# An antibody Fv against transcription elongation factor 1 homolog

The starting design is an antibody Fv that sits across the strands of eukaryotic transcription elongation factor 1 homolog, with its CDR-H2 against an adjoining loop. All structures and binding effects described here are evaluated by computer, not measured.

Target sequence: MGKRKSSSKKPTGSKRPPPLDTVFTCLFCNHEKAVSCKIDEKARIGYLSCKICGQKFSADTNPLDQPIDVYSLWIDACEDVANEQER

Starting design: VH: QVQLVQSGAEVKKPGSSVKVSCKASGGTINNYTVSWVRQAPGQGLEYLGWINVEYDYTKYNEKFKGRVTITADKSTSTAYMELSSLRSEDTAVYYCARGPYDFDLDDDNRDYWGQGTMVTVSS VL: DVVMTQSPLSLPVTLGQPASISCRSSQSFVGGRRWLYLYWFQQRPGQSPRRLIYKASTRDSGVPDRFSGSGSGTDFTLKISRVEAEDVGVYYCMQELNASYTFGQGTKLEIK

In silico complex, binder last:
Amino acid sequence: MGKRKSSSKKPTGSKRPPPLDTVFTCLFCNHEKAVSCKIDEKARIGYLSCKICGQKFSADTNPLDQPIDVYSLWIDACEDVANEQER
Amino acid sequence: QVQLVQSGAEVKKPGSSVKVSCKASGGTINNYTVSWVRQAPGQGLEYLGWINVEYDYTKYNEKFKGRVTITADKSTSTAYMELSSLRSEDTAVYYCARGPYDFDLDDDNRDYWGQGTMVTVSS
Amino acid sequence: DVVMTQSPLSLPVTLGQPASISCRSSQSFVGGRRWLYLYWFQQRPGQSPRRLIYKASTRDSGVPDRFSGSGSGTDFTLKISRVEAEDVGVYYCMQELNASYTFGQGTKLEIK
């Protein structure tokens, strides 16, 4: 029971799994590993681009957001646009 | 330094086709986009389409659907734009431009423009 | 389709004075974030276009800091804090949407 778990970080320096995915499948051209997501922490903006079909997106991010959260925001935004066009 | 050199001016009859070339020197187009933009005399800029050279993926302005074809030859680092069924309204200077896919990830995010190619369509 | 409207279309400016060019997109957005894919181009007389600004406000390498871009949603502005003789030319905004581009009509900047 002597372990302290108050820190939000695990120790470093061991073999760790790769970081969370930063590349994803494109919703427009359907190529796997074509969409890159990244976050500008200083500006709090997430960026997304497809290296094949050139689709691009950006959105404001929360401090704890990760690249996969930018991808999720993109999915939501595309769904919103599609619903508007059906009207 | 990268330079885009376009083919020379052309005079065409209505109904014919024109193919403009755009060759990179001092660099390559193989890992970049090449976009095509035109400018009618005294008018503004108008986008035609672009090619992702590495993946041979093209996107066209819907206004020109069916009339424009954009291709590239990786071995010569040359892009091509062909416009068919020419009309007098197609008289313009045609530019190629190389740009990145991602401004933050690509090695060189600058735009490089060709010198322009005048295409005149007259009867 | 997207229409990009620039104002003014003609902009005579006294050397050393500020200049401001506005650009409006016809798109009414849910989500509104596509404005970060707005670009500004300069075309000097007799020359090919040159990109000045991408992502609405980021200057390209080699562009003087007297040029600045701002705006969000559907309204964007290019400012030149002190116009120089070399700034003469036509300025275009361009929106990127669904990997397609739409230019504004252009604003001709002249020294009066």
């Amino acid at each position: 029971m002597g372990k302290r778990k108050s820190s939000s970080k695990k120790p470093t320096g061991s073999k760790r799994p790769p970081p969370l995915d930063t590349v994803f499948t494109c919703l427009f051209c359907n190529h796997e590993k074509a969409v890159s997501c990244k976050i500008d922490e200083k500006a709090r903006i997430g960026y997304l681009s497809c290296k094949i079909c050139g689709q691009k997106f950006s959105a404001d991010t929360n401090p704890l957001d990760q690249p996969i959260d930018v991808y999720s925001l993109w999915i939501d935004a595309c769904e919103d646009v599609a619903n508007e066009q059906e009207r | 330094q990268v330079q885009l050199v376009q083919s020379g001016a052309e005079v065409k009859k209505p109904g014919s086709s024109v193919k403009v070339s755009c060759k990179a020197s001092g660099g390559t187009i193989n890992n970049y986009t090449v976009s095509w933009v035109r400018q009618a005399p005294g008018q503004g800029l108008e986008y035609l389409g672009w090619i992702n050279v590495e993946y041979d993926y093209t996107k066209y302005n819907e206004k020109f659907k069916g009339r424009v074809t954009i291709t590239a030859d990786k071995s010569t680092s040359t892009a091509y734009m062909e416009l068919s069924s020419l009309r007098s309204e197609d008289t313009a200077v045609y530019y190629c431009a190389r740009g990145p896919y991602d401004f933050d990830l690509d090695d060189d995010n600058r735009d490089y423009w060709g010198q322009g190619t005048m295409v005149t369509v007259s009867s | 389709d997207v229409v990009m409207t620039q104002s003014p279309l003609s902009l005579p400016v006294t050397l050393g004075q500020p200049a401001s060019i506005s650009c409006r997109s016809s798109q009414s957005f849910v989500g509104g974030r596509r404005w970060l894919y707005l670009y500004w181009f300069q075309q000097r007389p007799g020359q090919s276009p040159r990109r000045l600004i991408y992502k609405a406000s980021t200057r390209d390498s080699g562009v003087p800091d007297r040029f600045s871009g701002s705006g969000s949603g559907t309204d964007f502005t290019l400012k030149i804090s002190r116009v120089e003789a070399e700034d003469v030319g036509v300025y275009y905004c361009m929106q990127e949407l669904n990997a397609s581009y739409t230019f504004g009509q252009g604003t001709k900047l002249e020294i009066k």

Numbering is sequential along each chain. Binder residues are marked VH or VL, and unmarked residues belong to the target.

VH Trp50, Tyr55 and Tyr57 surround the target loop of Lys51, Ile52 and Cys53, while VH Asn52 hydrogen-bonds to its backbone. VH Asp102 bonds to Ser49. Along the strands, VL Glu96 forms a salt bridge with Lys56, and VL Tyr37 lies against the same lysine. VL Arg33 rests on Phe57, VL Lys55 on Tyr47 and VL Ala99 on Gly54.

## The Lys51 loop and neighbouring strands

VH N52I seems to hurt predicted binding badly. The asparagine hydrogen-bonds to the backbone of the target's Lys51 and Ile52, whereas the variant cannot be placed reliably. An isoleucine side chain cannot make those bonds, which probably explains the loss.

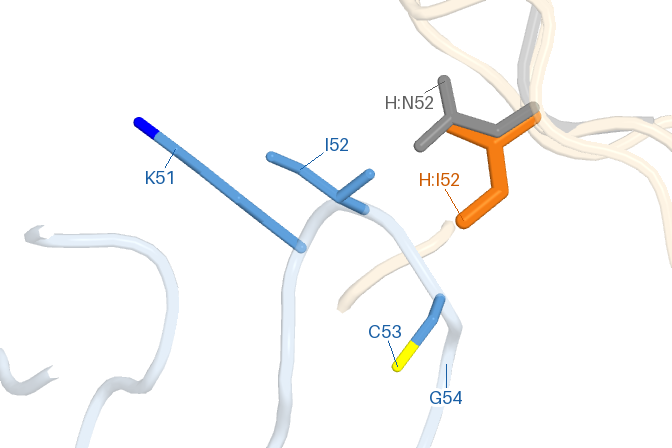
VH N52I beside target Lys51 and Ile52, with the old side chain gray, the new one orange and target residues blue. Only one of the repeated predictions is pictured each time, with dashes for its possible hydrogen bonds; the text follows the consensus of the predictions, so the two can differ.

Together, VH K59T, Y101E and D104Y and VL E96T are predicted to weaken binding greatly. No convincing complex emerges. The three original VH residues make little or no contact, so losing the salt bridge from VL Glu96 to Lys56 is the obvious suspect, though this variant does not isolate it.

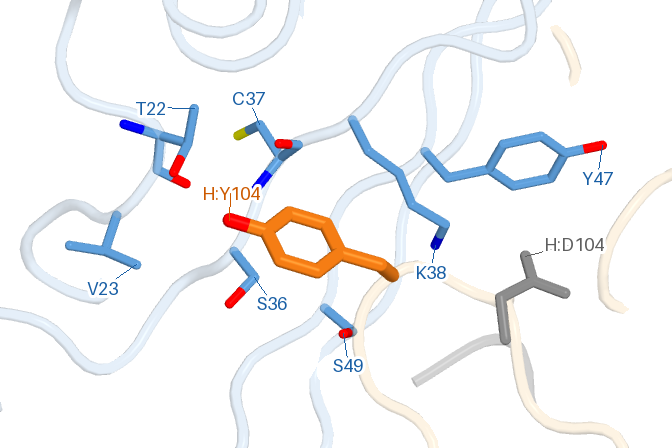
VH D104Y, overlaid on the earlier pose, with target Lys38, Tyr47 and Ser49.

The binder with VL A99K is expected to bind less avidly than the current lead, still the starting design. Alanine rests on Gly54 alone; lysine also reaches Cys53 and Gln55, and the Fv moves. A long side chain may prevent a close approach to the target backbone here.

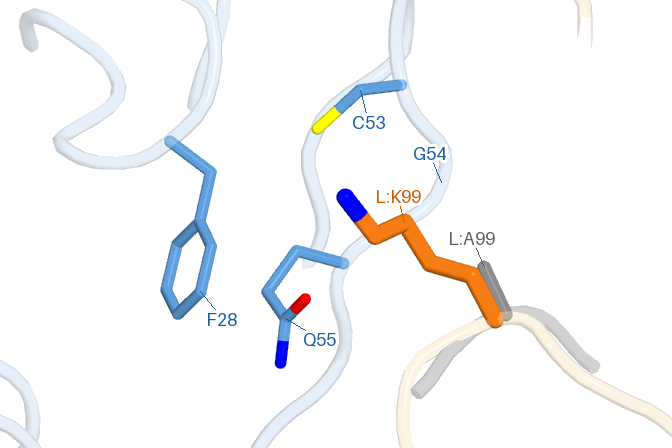
VL A99K with target Cys53, Gly54 and Gln55.

With VH D102Y, the modelled interaction is reinforced, and this variant becomes the current lead. The aspartate's hydrogen bond to Ser49 disappears, and the tyrosine finds no lasting partner. However, the Fv resettles and VH Leu105 meets Tyr47, so the benefit may come indirectly from how CDR-H3 sits.

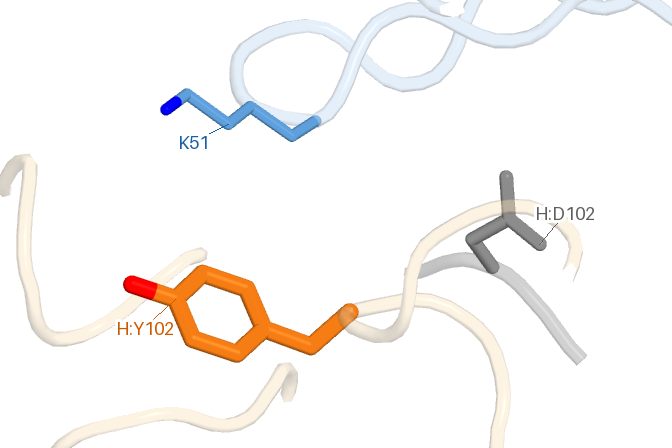
VH D102Y with target Lys51.

Evaluated as a set, VL W35F, Y37V, E96H and N98H hurt computed binding severely. In the current lead, both aromatics lie on Phe57, VL Tyr37 and Glu96 hold Lys56, and VL Asn98 grazes Gln55. The variant has no dependable placement, plausibly because it gives up a ring and a salt bridge at once, but no single mutation can be blamed.

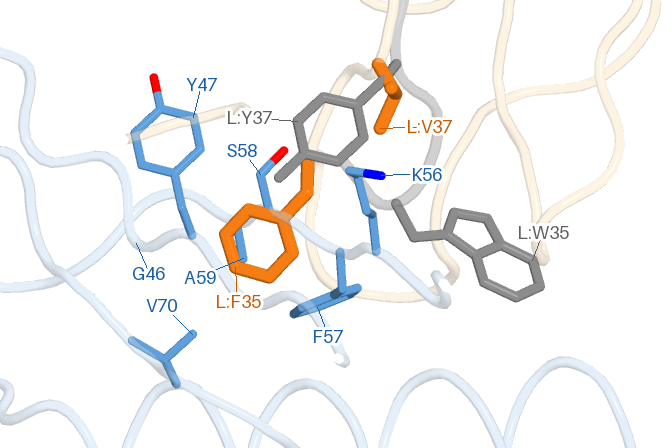
VL Y37V and W35F, overlaid on the earlier pose, with target Lys56, Phe57 and Ser58.

VH Y57R seems to diminish predicted affinity sharply. The tyrosine covers the target's Ile52 and Cys53, and with arginine the binding mode becomes uncertain. A flexible, charged side chain is probably a poor substitute for a ring on this largely nonpolar patch.

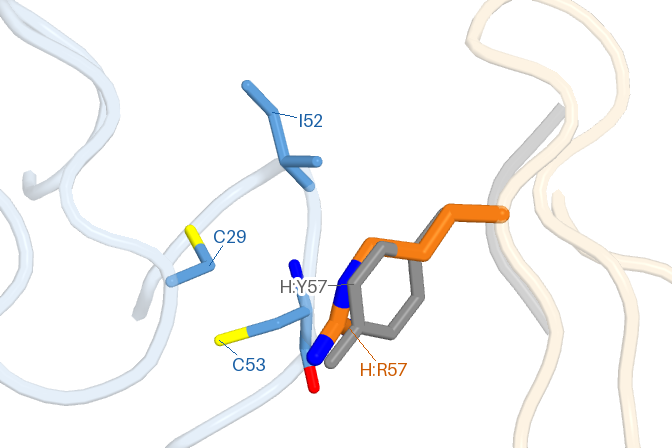
VH Y57R, overlaid on the earlier pose, with target Cys29, Ile52 and Cys53.

## VL along the Gly54 to Ser58 strand

VL A99Y appears to hurt modelled binding considerably. Tyrosine extends beyond Gly54 to Cys53 and Gln55, hydrogen-bonding to the latter, but the Fv shifts and VL Arg34 leaves Ile45. As with lysine, extra bulk seems to cost more than the new contacts repay.

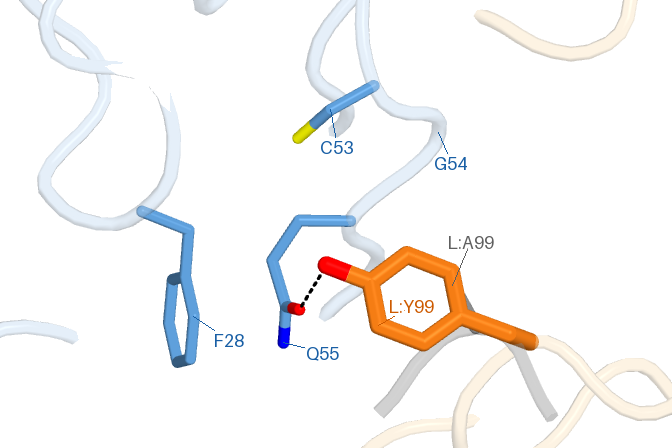
VL A99Y with target Phe28, Cys53, Gly54 and Gln55.

VL A99S leaves predicted binding essentially unchanged and is not kept. Serine trades alanine's packing on Gly54 for hydrogen bonds to the backbone of Cys53, Gly54 and Gln55. The Fv adjusts, with VH Phe103 reaching Tyr47 and Leu48 as VH Leu105 leaves Tyr47. Taken together, the substitutions here suggest that small size matters more than polarity.

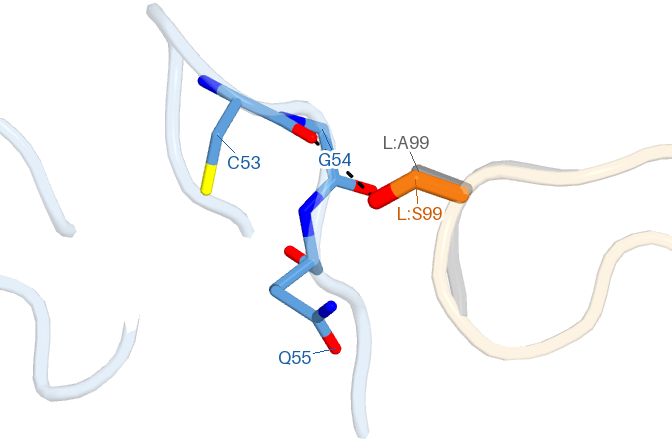
VL A99S with target Cys53, Gly54 and Gln55.

With VL Y37F, the binder is expected to bind more avidly than the current lead, and the mutation is carried forward. Removing the hydroxyl sacrifices a hydrogen bond to the Phe57 backbone, but the ring stays on Lys56 and Phe57 and adds Tyr47 and Ser58. Without a polar group to satisfy, it can presumably settle more snugly.

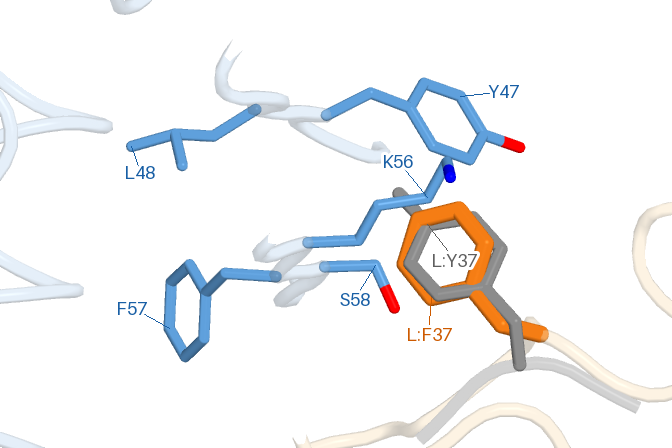
VL Y37F with target Tyr47, Lys56, Phe57 and Ser58.

## CDR-H3 and the surrounding loops

The combination of VH T33V, P100D, D107E and N109E reinforces the predicted interaction, and all four join the current lead. None of the original residues holds the target steadily, and of the new ones only VH Glu107 does, through a salt bridge with Lys15. Elsewhere, VH Phe103 gains Ile52 and Cys53, VH Leu105 moves from Leu48 to Lys56, and VL Phe37 and VL Lys55 ease off Tyr47. A more acidic loop plausibly suits this lysine-rich surface, although the credit belongs to the set.

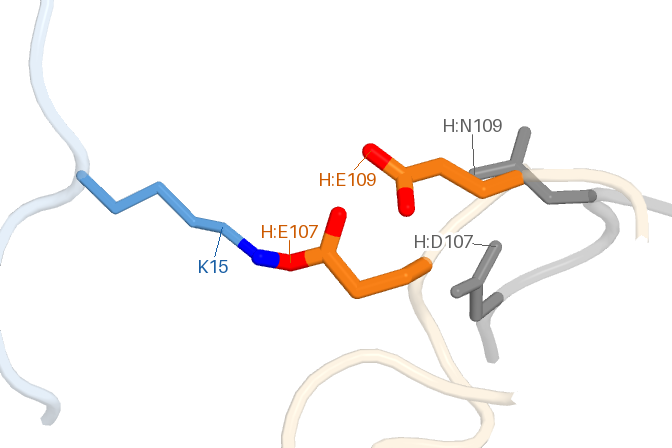
VH N109E and D107E with target Lys15.

Tested together, VH N52Q and VL R34T, Y39W and K55I hurt computed binding. Glutamine loses the asparagine's hydrogen bonds to the target loop. Threonine keeps a backbone bond to Ser58 but lacks the arginine's packing on Ile45 and salt bridge with Asp60. The other two positions only brush the target before and after, while the Fv shifts and VH Phe103 slides from the loop to Tyr47 and Leu48. Any of these losses could contribute.

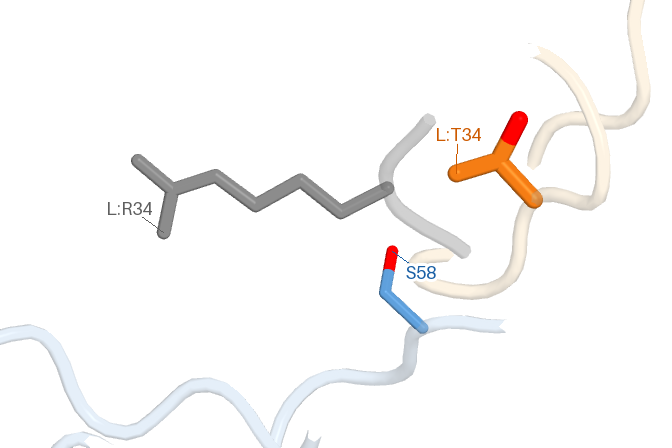
VL R34T with target Ser58.

VH Y55L seems to lower predicted affinity. Both side chains lie against the target's Ile52, so the local contacts do not explain the result. VH Asp106 does lose its packing on Tyr47, which hints at an indirect effect.

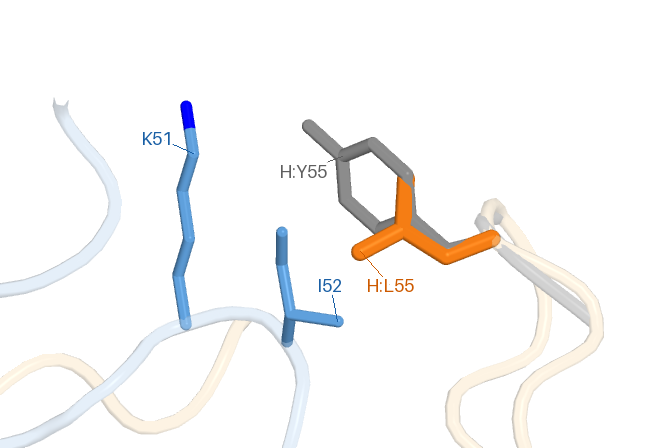
VH Y55L with target Lys51 and Ile52.

## Around Val81 and Lys56

VL G32W seems not to matter for predicted binding, and the glycine stays. Where glycine has no lasting contact, tryptophan reaches Phe57 and the helix residue Val81. The Fv also moves, perhaps offsetting the extra packing.

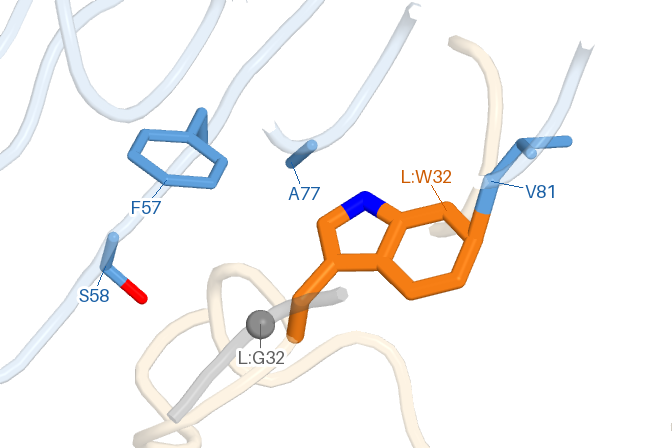
VL G32W with target Phe57, Ala77 and Val81.

VH Y55I and Y101W with VL G31Y and R34L weaken modelled binding greatly. The isoleucine keeps contact with target Ile52, the tryptophan meets Lys51 instead of Lys15, and the new tyrosine finds Val81. Leucine lies along Phe57 to Ala59, giving up the arginine's hold on Ile45 and Asp60. As the Fv shifts, VH Asn52 and VH Phe103 lose part of their grip on the target loop. Loosening both regions probably outweighs the new packing, though the mutations cannot be separated.

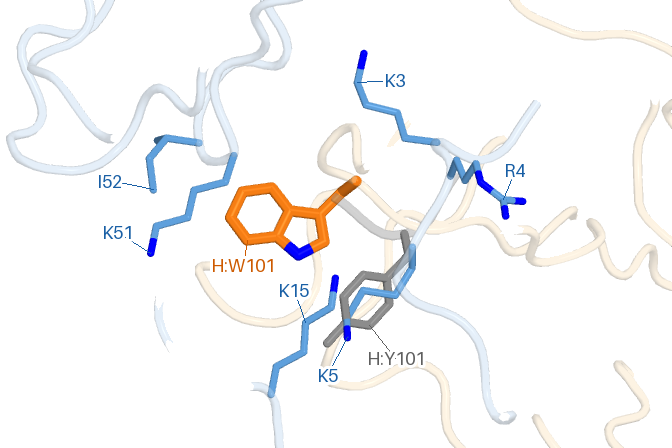
VH Y101W with target Lys15, Lys51 and Ile52.

The binder with VH L105T is predicted to bind about as avidly as the current lead, which stands. Threonine only grazes Lys56, where leucine packs against it. In the shifted complex, VH Asp106 releases Tyr47 and VL Leu36 loses packing on Ser58, while VL Trp35 gains Lys56 and VL Lys55 regains Tyr47. These exchanges may roughly cancel.

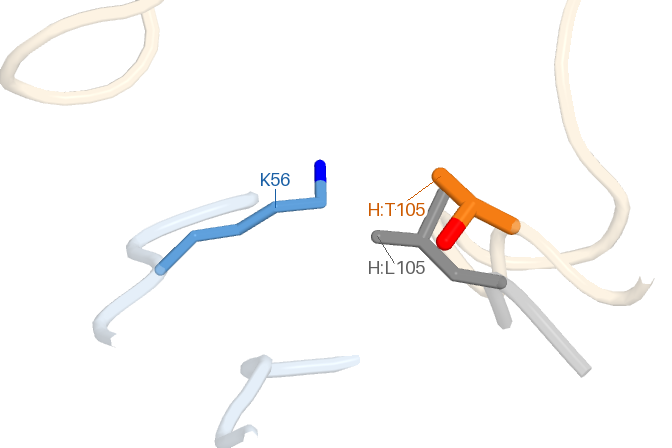
VH L105T with target Lys56.

With VL N98Y, the computed interaction is about as strong as before, and the mutation is not adopted. Asparagine skims Gln55, whereas tyrosine rests on Phe28, a contact that apparently adds little.

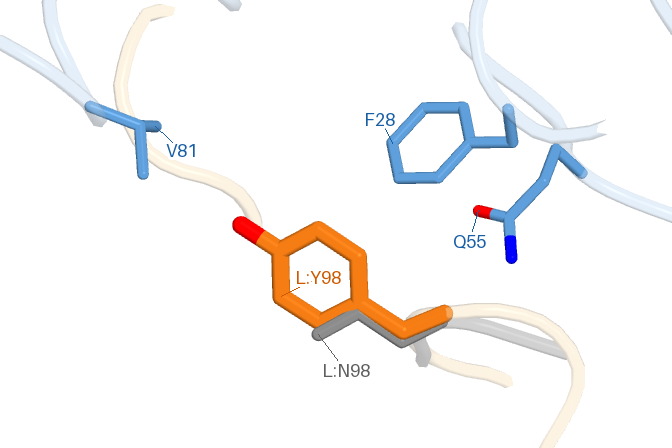
VL N98Y with target Phe28, Gln55 and Val81.

## The whole interface

The best design carries VH T33V, P100D, D102Y, D107E and N109E with VL Y37F. It is predicted to bind far better than the start, and its interface is modelled with confidence.

Final design: VH: QVQLVQSGAEVKKPGSSVKVSCKASGGTINNYVVSWVRQAPGQGLEYLGWINVEYDYTKYNEKFKGRVTITADKSTSTAYMELSSLRSEDTAVYYCARGDYYFDLDEDERDYWGQGTMVTVSS VL: DVVMTQSPLSLPVTLGQPASISCRSSQSFVGGRRWLFLYWFQQRPGQSPRRLIYKASTRDSGVPDRFSGSGSGTDFTLKISRVEAEDVGVYYCMQELNASYTFGQGTKLEIK

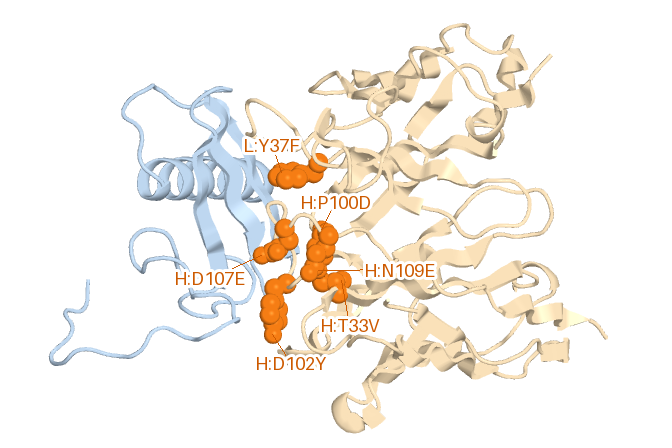
The final complex, with the target pale blue, the binder pale orange and side chains that differ from the start as orange spheres.

The predictions favor a binder that holds both the Lys51 loop and the strand after it. On the loop, that means asparagine at VH 52 to bond with the backbone, surrounded by aromatics at VH 50, 55, 57, 102 and 103. On the strand, it means phenylalanine at VL 37 over Lys56 and Phe57, glutamate at VL 96 for Lys56, and arginine at VL 34 for Asp60. An acidic CDR-H3 completes the interface, with VH Asp104 and VH Asp106 pairing with Lys38, and VH Glu107 with Lys15. The case for these charge pairs rests on modelled contacts and combined mutations.

The predictions also favor keeping VL 99 small, as alanine or serine. They argue against bulk there, against losing the amide at VH 52, and against replacing the rings at VH 55 and 57 with nonaromatic side chains. Extra aromatics at the rim, near Val81 or Phe28, add contact without a predicted gain.